# Editing a Three-Helix Minibinder Against a Bacterial Sensory Transduction Regulator

The target is a bacterial sensory transduction regulator from Phascolarctobacterium; the sequence shown may be one domain of it. Every structure here, and every gain, loss or tie, is a computational estimate, not a measurement.

Target sequence: MMNKKAEVYQKFLEENKINWSDVFEVPKADEVPEESFMHPVVFRSAIGIQGQNLPTMLVIDDSIYVMLQVRVGAGLVKEANKAAVLEHLNALNENYKVFKYYADEAGNIIIESCIPSTDDQFVPQMIHAVIDVIVDHLNSEYPKLMKAVWAE

The site combines a strand surface with the loops beside it. The strands offer greasy side chains (Phe24, Val42, Met57, Val59, Met67) interspersed with charged ones (Asp22, Arg44, Arg71, Glu112). The loops add Val26, Pro27, Ala29, Glu31, Val32, Phe37, Met38 and Asp61, with Ser36 on a short helix nearby and Glu105 at another edge.

The binder is an 86-residue minibinder with three helices. Helix 1 lies over the strands, helix 2 faces the loops and Ser36, and helix 3 reaches the edge near Glu105.

Starting binder sequence: GDDDDDEGEAILEYYAMIARMRIPEPVGDDEARRSQLRNALDRFRQGLKFVEKNADDDDDEEEAEKLIERLEKKIERVEALLEALD

Modelled complex:
Amino acid sequence: MMNKKAEVYQKFLEENKINWSDVFEVPKADEVPEESFMHPVVFRSAIGIQGQNLPTMLVIDDSIYVMLQVRVGAGLVKEANKAAVLEHLNALNENYKVFKYYADEAGNIIIESCIPSTDDQFVPQMIHAVIDVIVDHLNSEYPKLMKAVWAE
Amino acid sequence: GDDDDDEGEAILEYYAMIARMRIPEPVGDDEARRSQLRNALDRFRQGLKFVEKNADDDDDEEEAEKLIERLEKKIERVEALLEALD
Repeated sequence: MMNKKAEVYQKFLEENKINWSDVFEVPKADEVPEESFMHPVVFRSAIGIQGQNLPTMLVIDDSIYVMLQVRVGAGLVKEANKAAVLEHLNALNENYKVFKYYADEAGNIIIESCIPSTDDQFVPQMIHAVIDVIVDHLNSEYPKLMKAVWAE
Repeated sequence: GDDDDDEGEAILEYYAMIARMRIPEPVGDDEARRSQLRNALDRFRQGLKFVEKNADDDDDEEEAEKLIERLEKKIERVEALLEALD
């Protein structure tokens, strides 16, 4: 069963002819009490940046946090480039307000945004405003980031 | 199958995101704070069980092990916070 924000979001998607590749409801495990279950819905697709398809995930649940992730590159951060890449990511983080970069334990480079929203204050358009900012950012900065990743 | 693998993968990605989230400082009286920590604990435990049941072959084994370790640390941390409220 889809949470209230996800239902509103799917109606918004239909009205605006926006498609995600996949939508999955995370099931409740039997041992989880019904009152603590957040009814998470996962939307998955990809954004096209500089000829690459960057996996993108949006999670909407009963919490006040709508979470958006873009995997900018898999396994790009290695011991040899870690200091330079993290410095570059930090500089990007200083310049942008609605998302953050981080490197995970597998060396993936991730953009993440948290969009706070209660059920009563949920504005689906805000999700896409954030996506547009990320797309605009990546179209201008993705090549520079890759140069930092591959610098000798 | 293909479609079933996609759903399992999506749910694993969701729990990977959950495992990286900070445990927020609970607010309110002791009862409200305990309830919030219990909800976080339930979510981490659900994620741990899912990852342990659905972690796949050798190609994913190292990532699954790291995710399991992160979830276990979060569980231990929430349990300690709950004990501190007693």

Each mutant is compared with the reference, meaning the best design so far. A mutant predicted to be better becomes the new reference; otherwise the reference stays as it is.

## p.Glu7Arg

Does p.Glu7Arg improve binding, or is it a liability?

It is predicted to improve binding, and the mutant becomes the reference. Residue 7 is on helix 1, where the binder's Glu7 packs against the target's Phe24. Arg7 keeps that packing and adds a salt bridge with the target's Asp22. The likely reason is charge: a positive side chain suits an acidic neighbor, while a negative one doesn't. Nearby, the binder's Glu13 exchanges its salt bridge with Arg44 for one with Arg71 and hydrogen-bonds to Gln69.

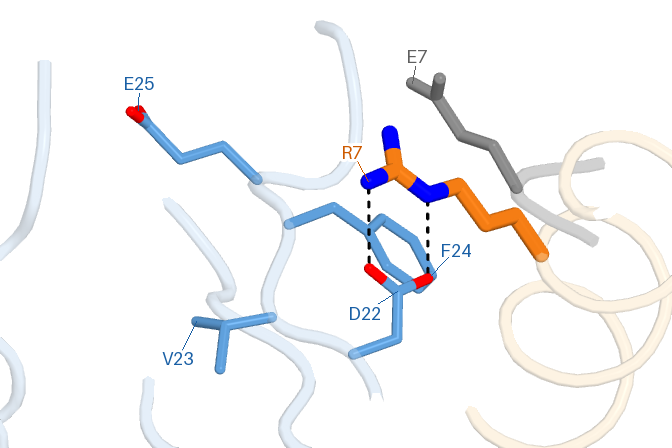
Close-up of p.Glu7Arg, with the old side chain in gray, the new one in orange, and the target's Asp22, Val23, Phe24 and Glu25 in blue. Only one of the repeated predictions is pictured each time, with dashes for its possible hydrogen bonds; the text goes by what most predictions agree on, which may be fewer bonds.

## p.Glu63Ala

What consequence does p.Glu63Ala have for the binding of the binder to the target?

Almost none; predicted binding is about the same, and the reference stays. Glu63, on helix 3, packs against the target's Ala106 and hydrogen-bonds to Asn108. Ala63 is too short to keep either contact. Since losing both costs so little, they probably contribute little to the predicted affinity.

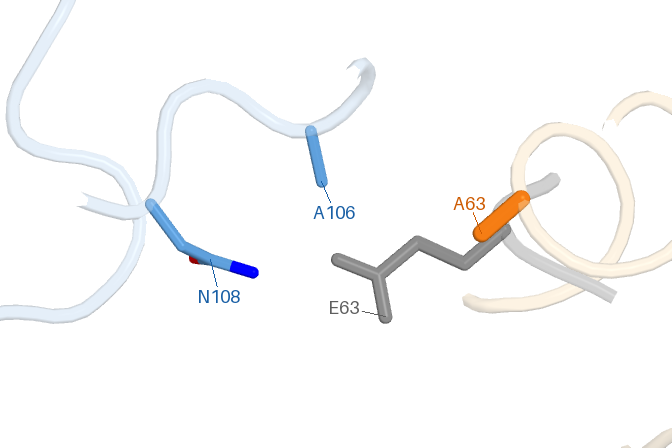
Close-up of p.Glu63Ala with the target's Ala106 and Asn108.

## p.Met17Val/Asp42Phe

Would it be possible for you to tell me how binding shifts, if at all, with the p.Met17Val/Asp42Phe variant of this binder?

It is predicted to shift downward, so the reference stays. On helix 1, Met17 packs against the target's Met57, Met67, Gln69 and Glu112; the smaller Val17 keeps only Met67. On helix 2, Asp42 packs on Ser36 and hydrogen-bonds to it. Phe42 gives up that bond but spreads onto Val32 and Pro33. Lost reach at position 17 may explain the drop, but the two edits come together, so neither can be blamed alone.

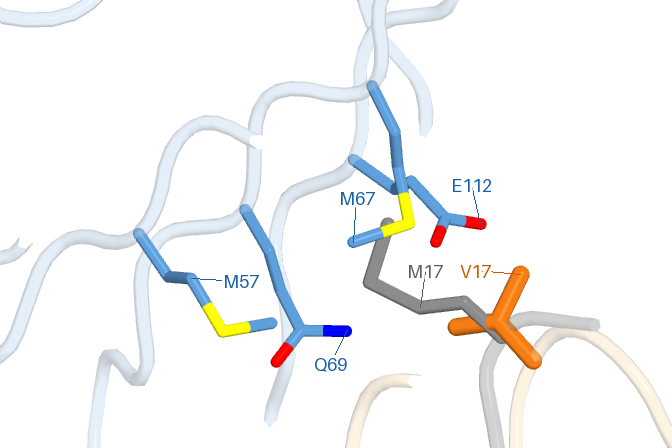
Close-up of p.Met17Val with the target's Met57, Met67, Gln69 and Glu112.

## p.Asp6Leu/Asp42Pro

Does the p.Asp6Leu/Asp42Pro variant retain less affinity for the target than the reference?

Yes, it is predicted to retain less, and the reference stays. Asp6, near the start of helix 1, has only a marginal contact with the target's Arg44, whereas Leu6 packs on it. On helix 2, Pro42 still packs against Ser36 but loses Asp42's hydrogen bond. That missing polar contact is a plausible cause, though the pairing leaves the effect of each edit unresolved.

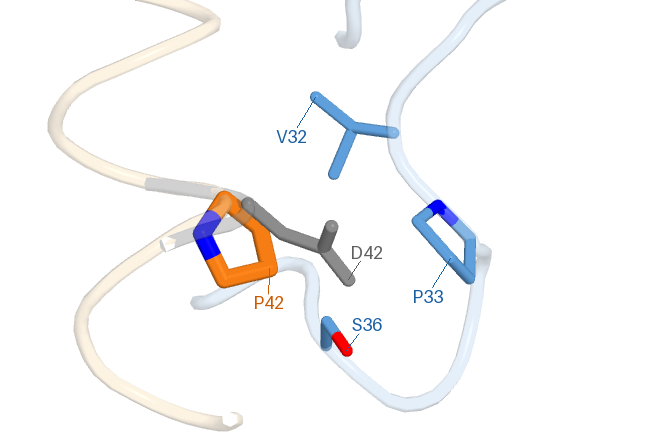
Close-up of p.Asp42Pro with the target's Val32, Pro33 and Ser36.

## p.Met17Leu

Does p.Met17Leu improve binding, or is it a liability?

It is a predicted liability, and the reference stays. This edit tests position 17 on its own. Leu17 is as greasy as Met17 but shorter, and it keeps only the packing on the target's Met67, losing Met57, Gln69 and Glu112. Reach, more than greasiness, therefore seems to matter here. The binder's Glu13 also loses its hydrogen bond to Gln69.

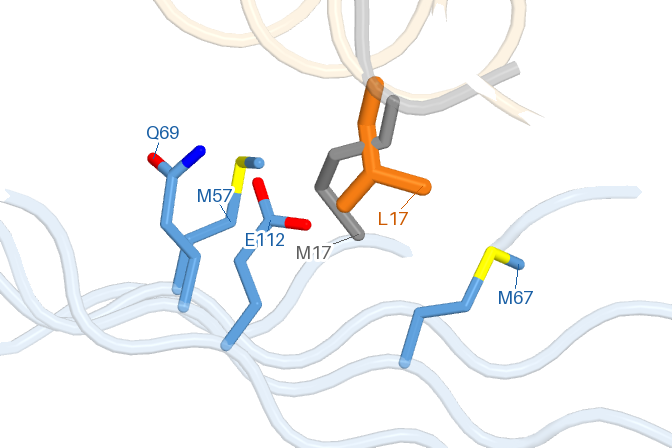
Close-up of p.Met17Leu with the target's Met57, Met67, Gln69 and Glu112.

## p.Ala10Glu

What consequence does p.Ala10Glu have for the binding of the binder to the target?

Binding is predicted to become weaker, and the reference stays. Ala10, on helix 1, is a small side chain packed against the target's Phe24 and Arg44. Glu10 keeps both contacts and gains a salt bridge with Arg44, but it also brings a negative charge close to Asp22. That repulsion may outweigh the new attraction. Around it, the binder's Ile11 loses its packing on Val26, and Tyr14 loses a hydrogen bond to Asp61.

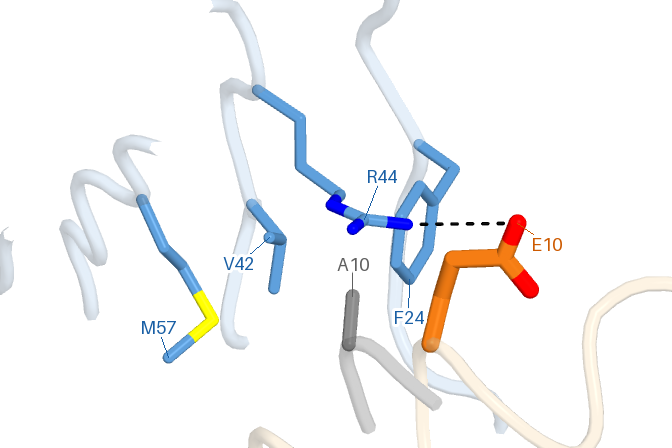
Close-up of p.Ala10Glu with the target's Phe24, Val42, Arg44 and Met57.

## p.Asp3Leu/Gly8Arg

Would it be possible for you to tell me how binding shifts, if at all, with the p.Asp3Leu/Gly8Arg variant of this binder?

It is predicted to shift upward, and the mutant becomes the reference. Residue 3 is in the loop before helix 1, and residue 8 is on that helix. Neither has a steady contact with the target before or after the change, so the contacts don't explain the gain. Nor can it be assigned to one edit, because both arrive together.

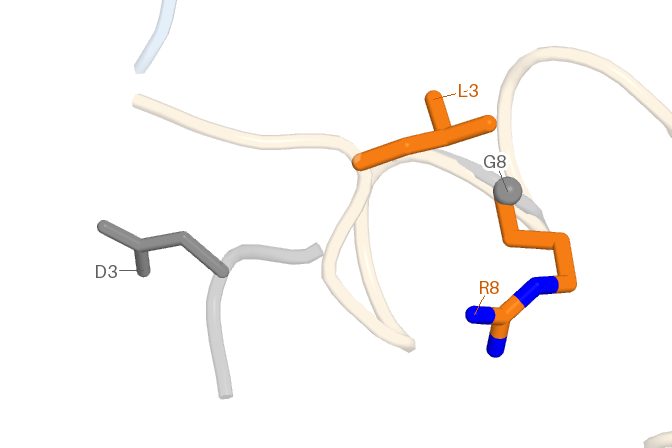
Close-up of p.Asp3Leu/Gly8Arg, with the old binder laid onto the new pose and no target residue close enough to be drawn.

## p.Glu62Ala

Does the p.Glu62Ala variant retain less affinity for the target than the reference?

No, it is predicted to retain about the same, and the reference stays. Glu62 is on helix 3 and makes no steady contact with the target; neither does Ala62. With no contact to lose or gain, a tie is unsurprising.

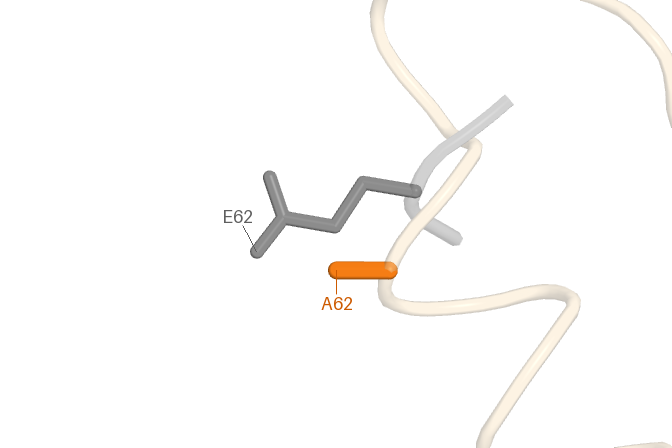
Close-up of p.Glu62Ala, with no target residue close enough to be drawn.

## p.Glu13Tyr

Does p.Glu13Tyr improve binding, or is it a liability?

Neither; it is predicted to be about neutral, and the reference stays. Glu13, in the middle of helix 1's contact surface, packs on the target's Met57 and forms a salt bridge with Arg71. Tyr13 keeps the Met57 contact and packs on Arg71 instead of pairing with its charge. The aromatic packing probably makes up for the lost salt bridge.

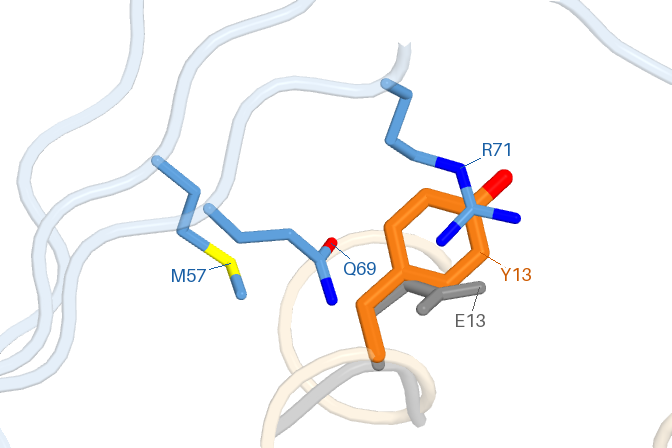
Close-up of p.Glu13Tyr with the target's Met57, Gln69 and Arg71.

## p.Tyr15Lys/Arg43Met

What consequence does p.Tyr15Lys/Arg43Met have for the binding of the binder to the target?

Binding is predicted to become far weaker, and the reference stays. In the reference, Tyr15 on helix 1 has a slight contact with the target's Val26, while Arg43 on helix 2 packs on Met38. The mutant's modelled placement is too uncertain for its contacts to be read. Both edits change polarity or charge, but nothing here shows which one does the damage.

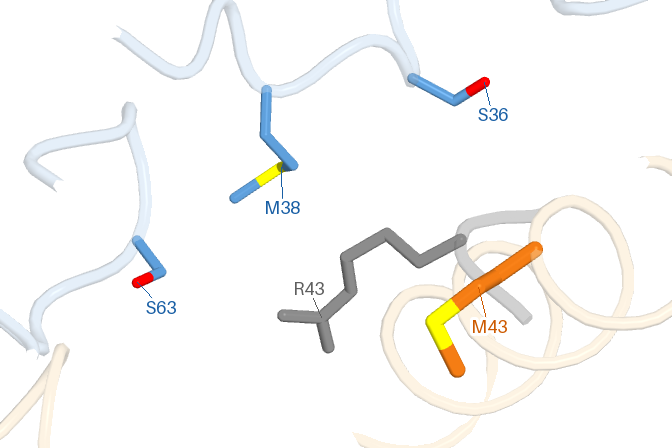
Close-up of p.Arg43Met, with the variant laid onto the earlier design's pose and the target's Ser36, Met38 and Ser63 drawn.

## p.Arg70Gly

Would it be possible for you to tell me how binding shifts, if at all, with the p.Arg70Gly variant of this binder?

It is predicted to barely shift, and the reference stays. Arg70, on helix 3, forms a salt bridge with the target's Glu105. Gly70 has no side chain to replace it, and the contact disappears. The charges are well matched, yet this salt bridge at the edge of the site seems to add little to the predicted affinity.

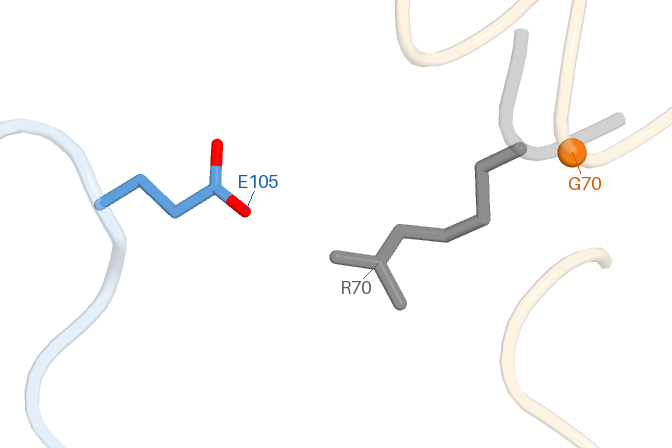
Close-up of p.Arg70Gly with the target's Glu105.

## p.Arg43Gln/Gln46Lys

Does the p.Arg43Gln/Gln46Lys variant retain less affinity for the target than the reference?

Yes, it is predicted to retain far less, and the reference stays. Both positions are on helix 2. Gln43 still packs on the target's Met38, as Arg43 does, but lacks the positive charge. Lys46 keeps Gln46's packing on Val32 and loses Phe37. Elsewhere, the binder's Ile18 loses Met67. These contact changes look too modest to account for so large a drop, and the edits can't be separated.

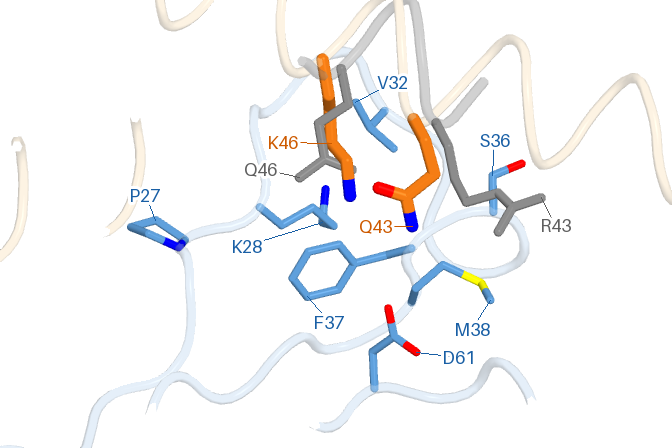
Close-up of p.Arg43Gln/Gln46Lys with the target's Pro27, Lys28, Val32, Ser36, Phe37, Met38 and Asp61.

## p.Ile11Val

Does p.Ile11Val improve binding, or is it a liability?

Neither; it is predicted to be about neutral, and the reference stays. Ile11, on helix 1, packs on the target's Phe24 and Val26, and the slightly smaller Val11 does the same. Similar size and greasiness probably explain the tie. The binder's Leu3 gains packing on Pro27, while Asp42 loses its hydrogen bond to Ser36.

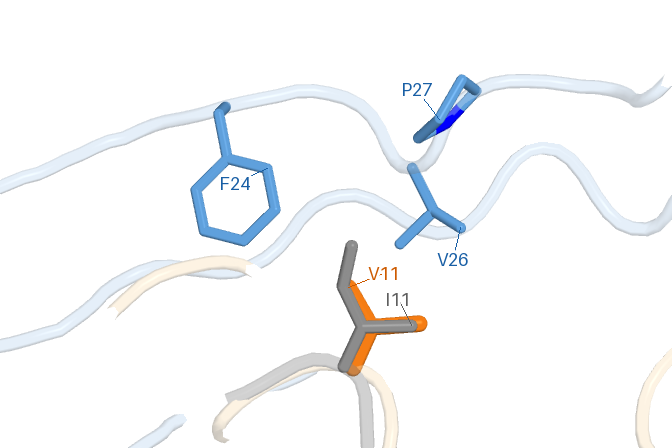
Close-up of p.Ile11Val with the target's Phe24, Val26 and Pro27.

## p.Glu63Ala, on the newer reference

What consequence does p.Glu63Ala have for the binding of the binder to the target?

Almost none; predicted binding is again about the same, and the reference stays. In this reference, Glu63 on helix 3 sits near the target's Asp104, a neighbor of like charge. Ala63 removes that mismatch and makes no steady contact of its own. The repulsion was probably too weak for its removal to help.

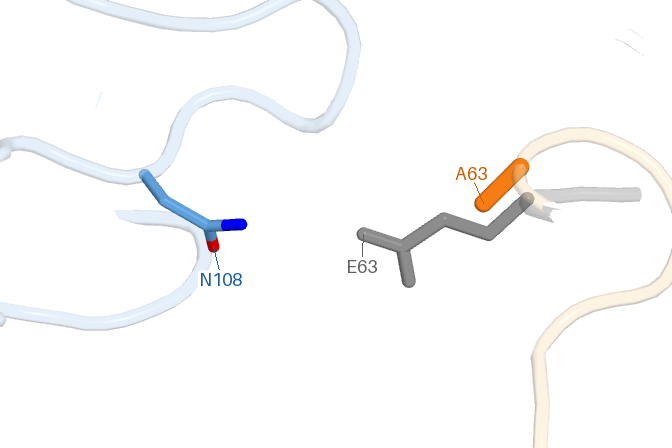
Close-up of p.Glu63Ala with the target's Asn108.

## p.Glu13Lys

Would it be possible for you to tell me how binding shifts, if at all, with the p.Glu13Lys variant of this binder?

It is predicted to hold about steady, and the reference stays. Lys13 still packs on the target's Met57, but its positive charge now sits near Arg71, where Glu13 had a salt bridge. Meanwhile the binder's Glu9, also on helix 1, forms a salt bridge with Arg71. That replacement may offset the new repulsion.

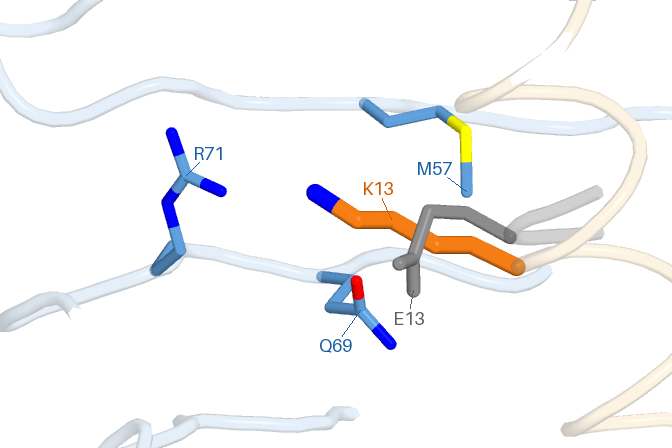
Close-up of p.Glu13Lys with the target's Met57, Gln69 and Arg71.

## p.Glu13Trp

Does the p.Glu13Trp variant retain less affinity for the target than the reference?

No, it is predicted to retain about the same, and the reference stays. The large, aromatic Trp13 packs on the target's Pro55, Thr56, Met57, Gln69 and Arg71, and hydrogen-bonds to Gln69. In exchange, the salt bridge with Arg71 goes. The binder's Ala10 also loses Arg44, Tyr14 its hydrogen bond to Asp61, and Met17 its packing on Glu112. These losses may cancel what the bulk gains.

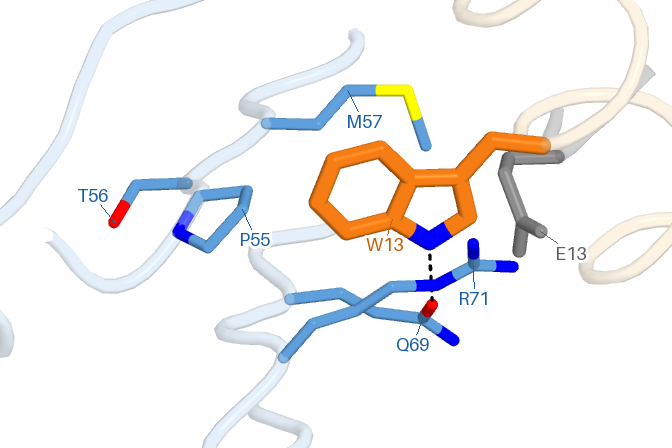
Close-up of p.Glu13Trp with the target's Pro55, Thr56, Met57, Gln69 and Arg71.

## p.Asn39Ile

Does p.Asn39Ile improve binding, or is it a liability?

It is predicted to improve binding, and the mutant becomes the reference. Asn39, on helix 2, has only a marginal contact with the target's Ser36, while Ile39 packs on it. A greasy side chain probably suits this spot better than a polar one that makes little use of its polarity. The binder's Gln46 also gains a side-chain hydrogen bond to the backbone of Ala29.

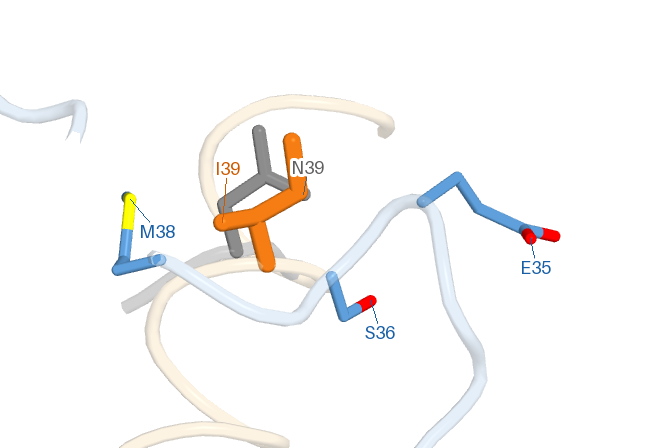
Close-up of p.Asn39Ile with the target's Glu35, Ser36 and Met38.

## The best design

The overall best is this last reference, which carries p.Asp3Leu/Glu7Arg/Gly8Arg/Asn39Ile. It is predicted to bind far better than the starting design, with a confidently modelled interface.

Final binder sequence: GDLDDDRREAILEYYAMIARMRIPEPVGDDEARRSQLRIALDRFRQGLKFVEKNADDDDDEEEAEKLIERLEKKIERVEALLEALD

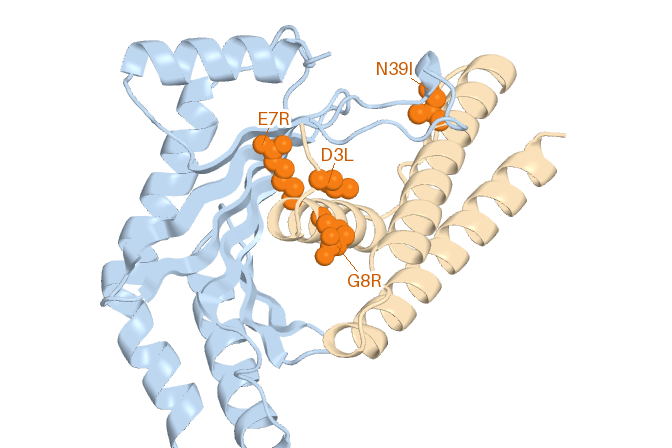
The whole final complex, with the target in pale blue, the binder in pale orange, and side chains that differ from the start as orange spheres.

## What this target wants from a binder

The predictions favor a helix 1 that matches both the grease and the charge of the strands. Position 7 favors a positive side chain that can pair with Asp22 while packing on Phe24. Position 10 favors a small one; adding a negative charge near Asp22 is best avoided. Position 17 favors the long, greasy methionine, since leucine alone is predicted to be worse, and valine also loses contacts in a weaker pair. Position 11 accepts isoleucine or valine, and position 13 tolerates acidic, basic and aromatic side chains alike.

On helix 2, position 39 favors a greasy side chain against Ser36. Keeping Asp42, Arg43 and Gln46 is the cautious choice: every mutant that changes them is predicted to be worse, some by a wide margin, but always with two edits at once. The same doubt covers Tyr15.

Helix 3 looks more forgiving, as trimming Glu62, Glu63 or Arg70 one at a time changes little. Leu3 and Arg8 are worth keeping together, though their contacts don't show why they help.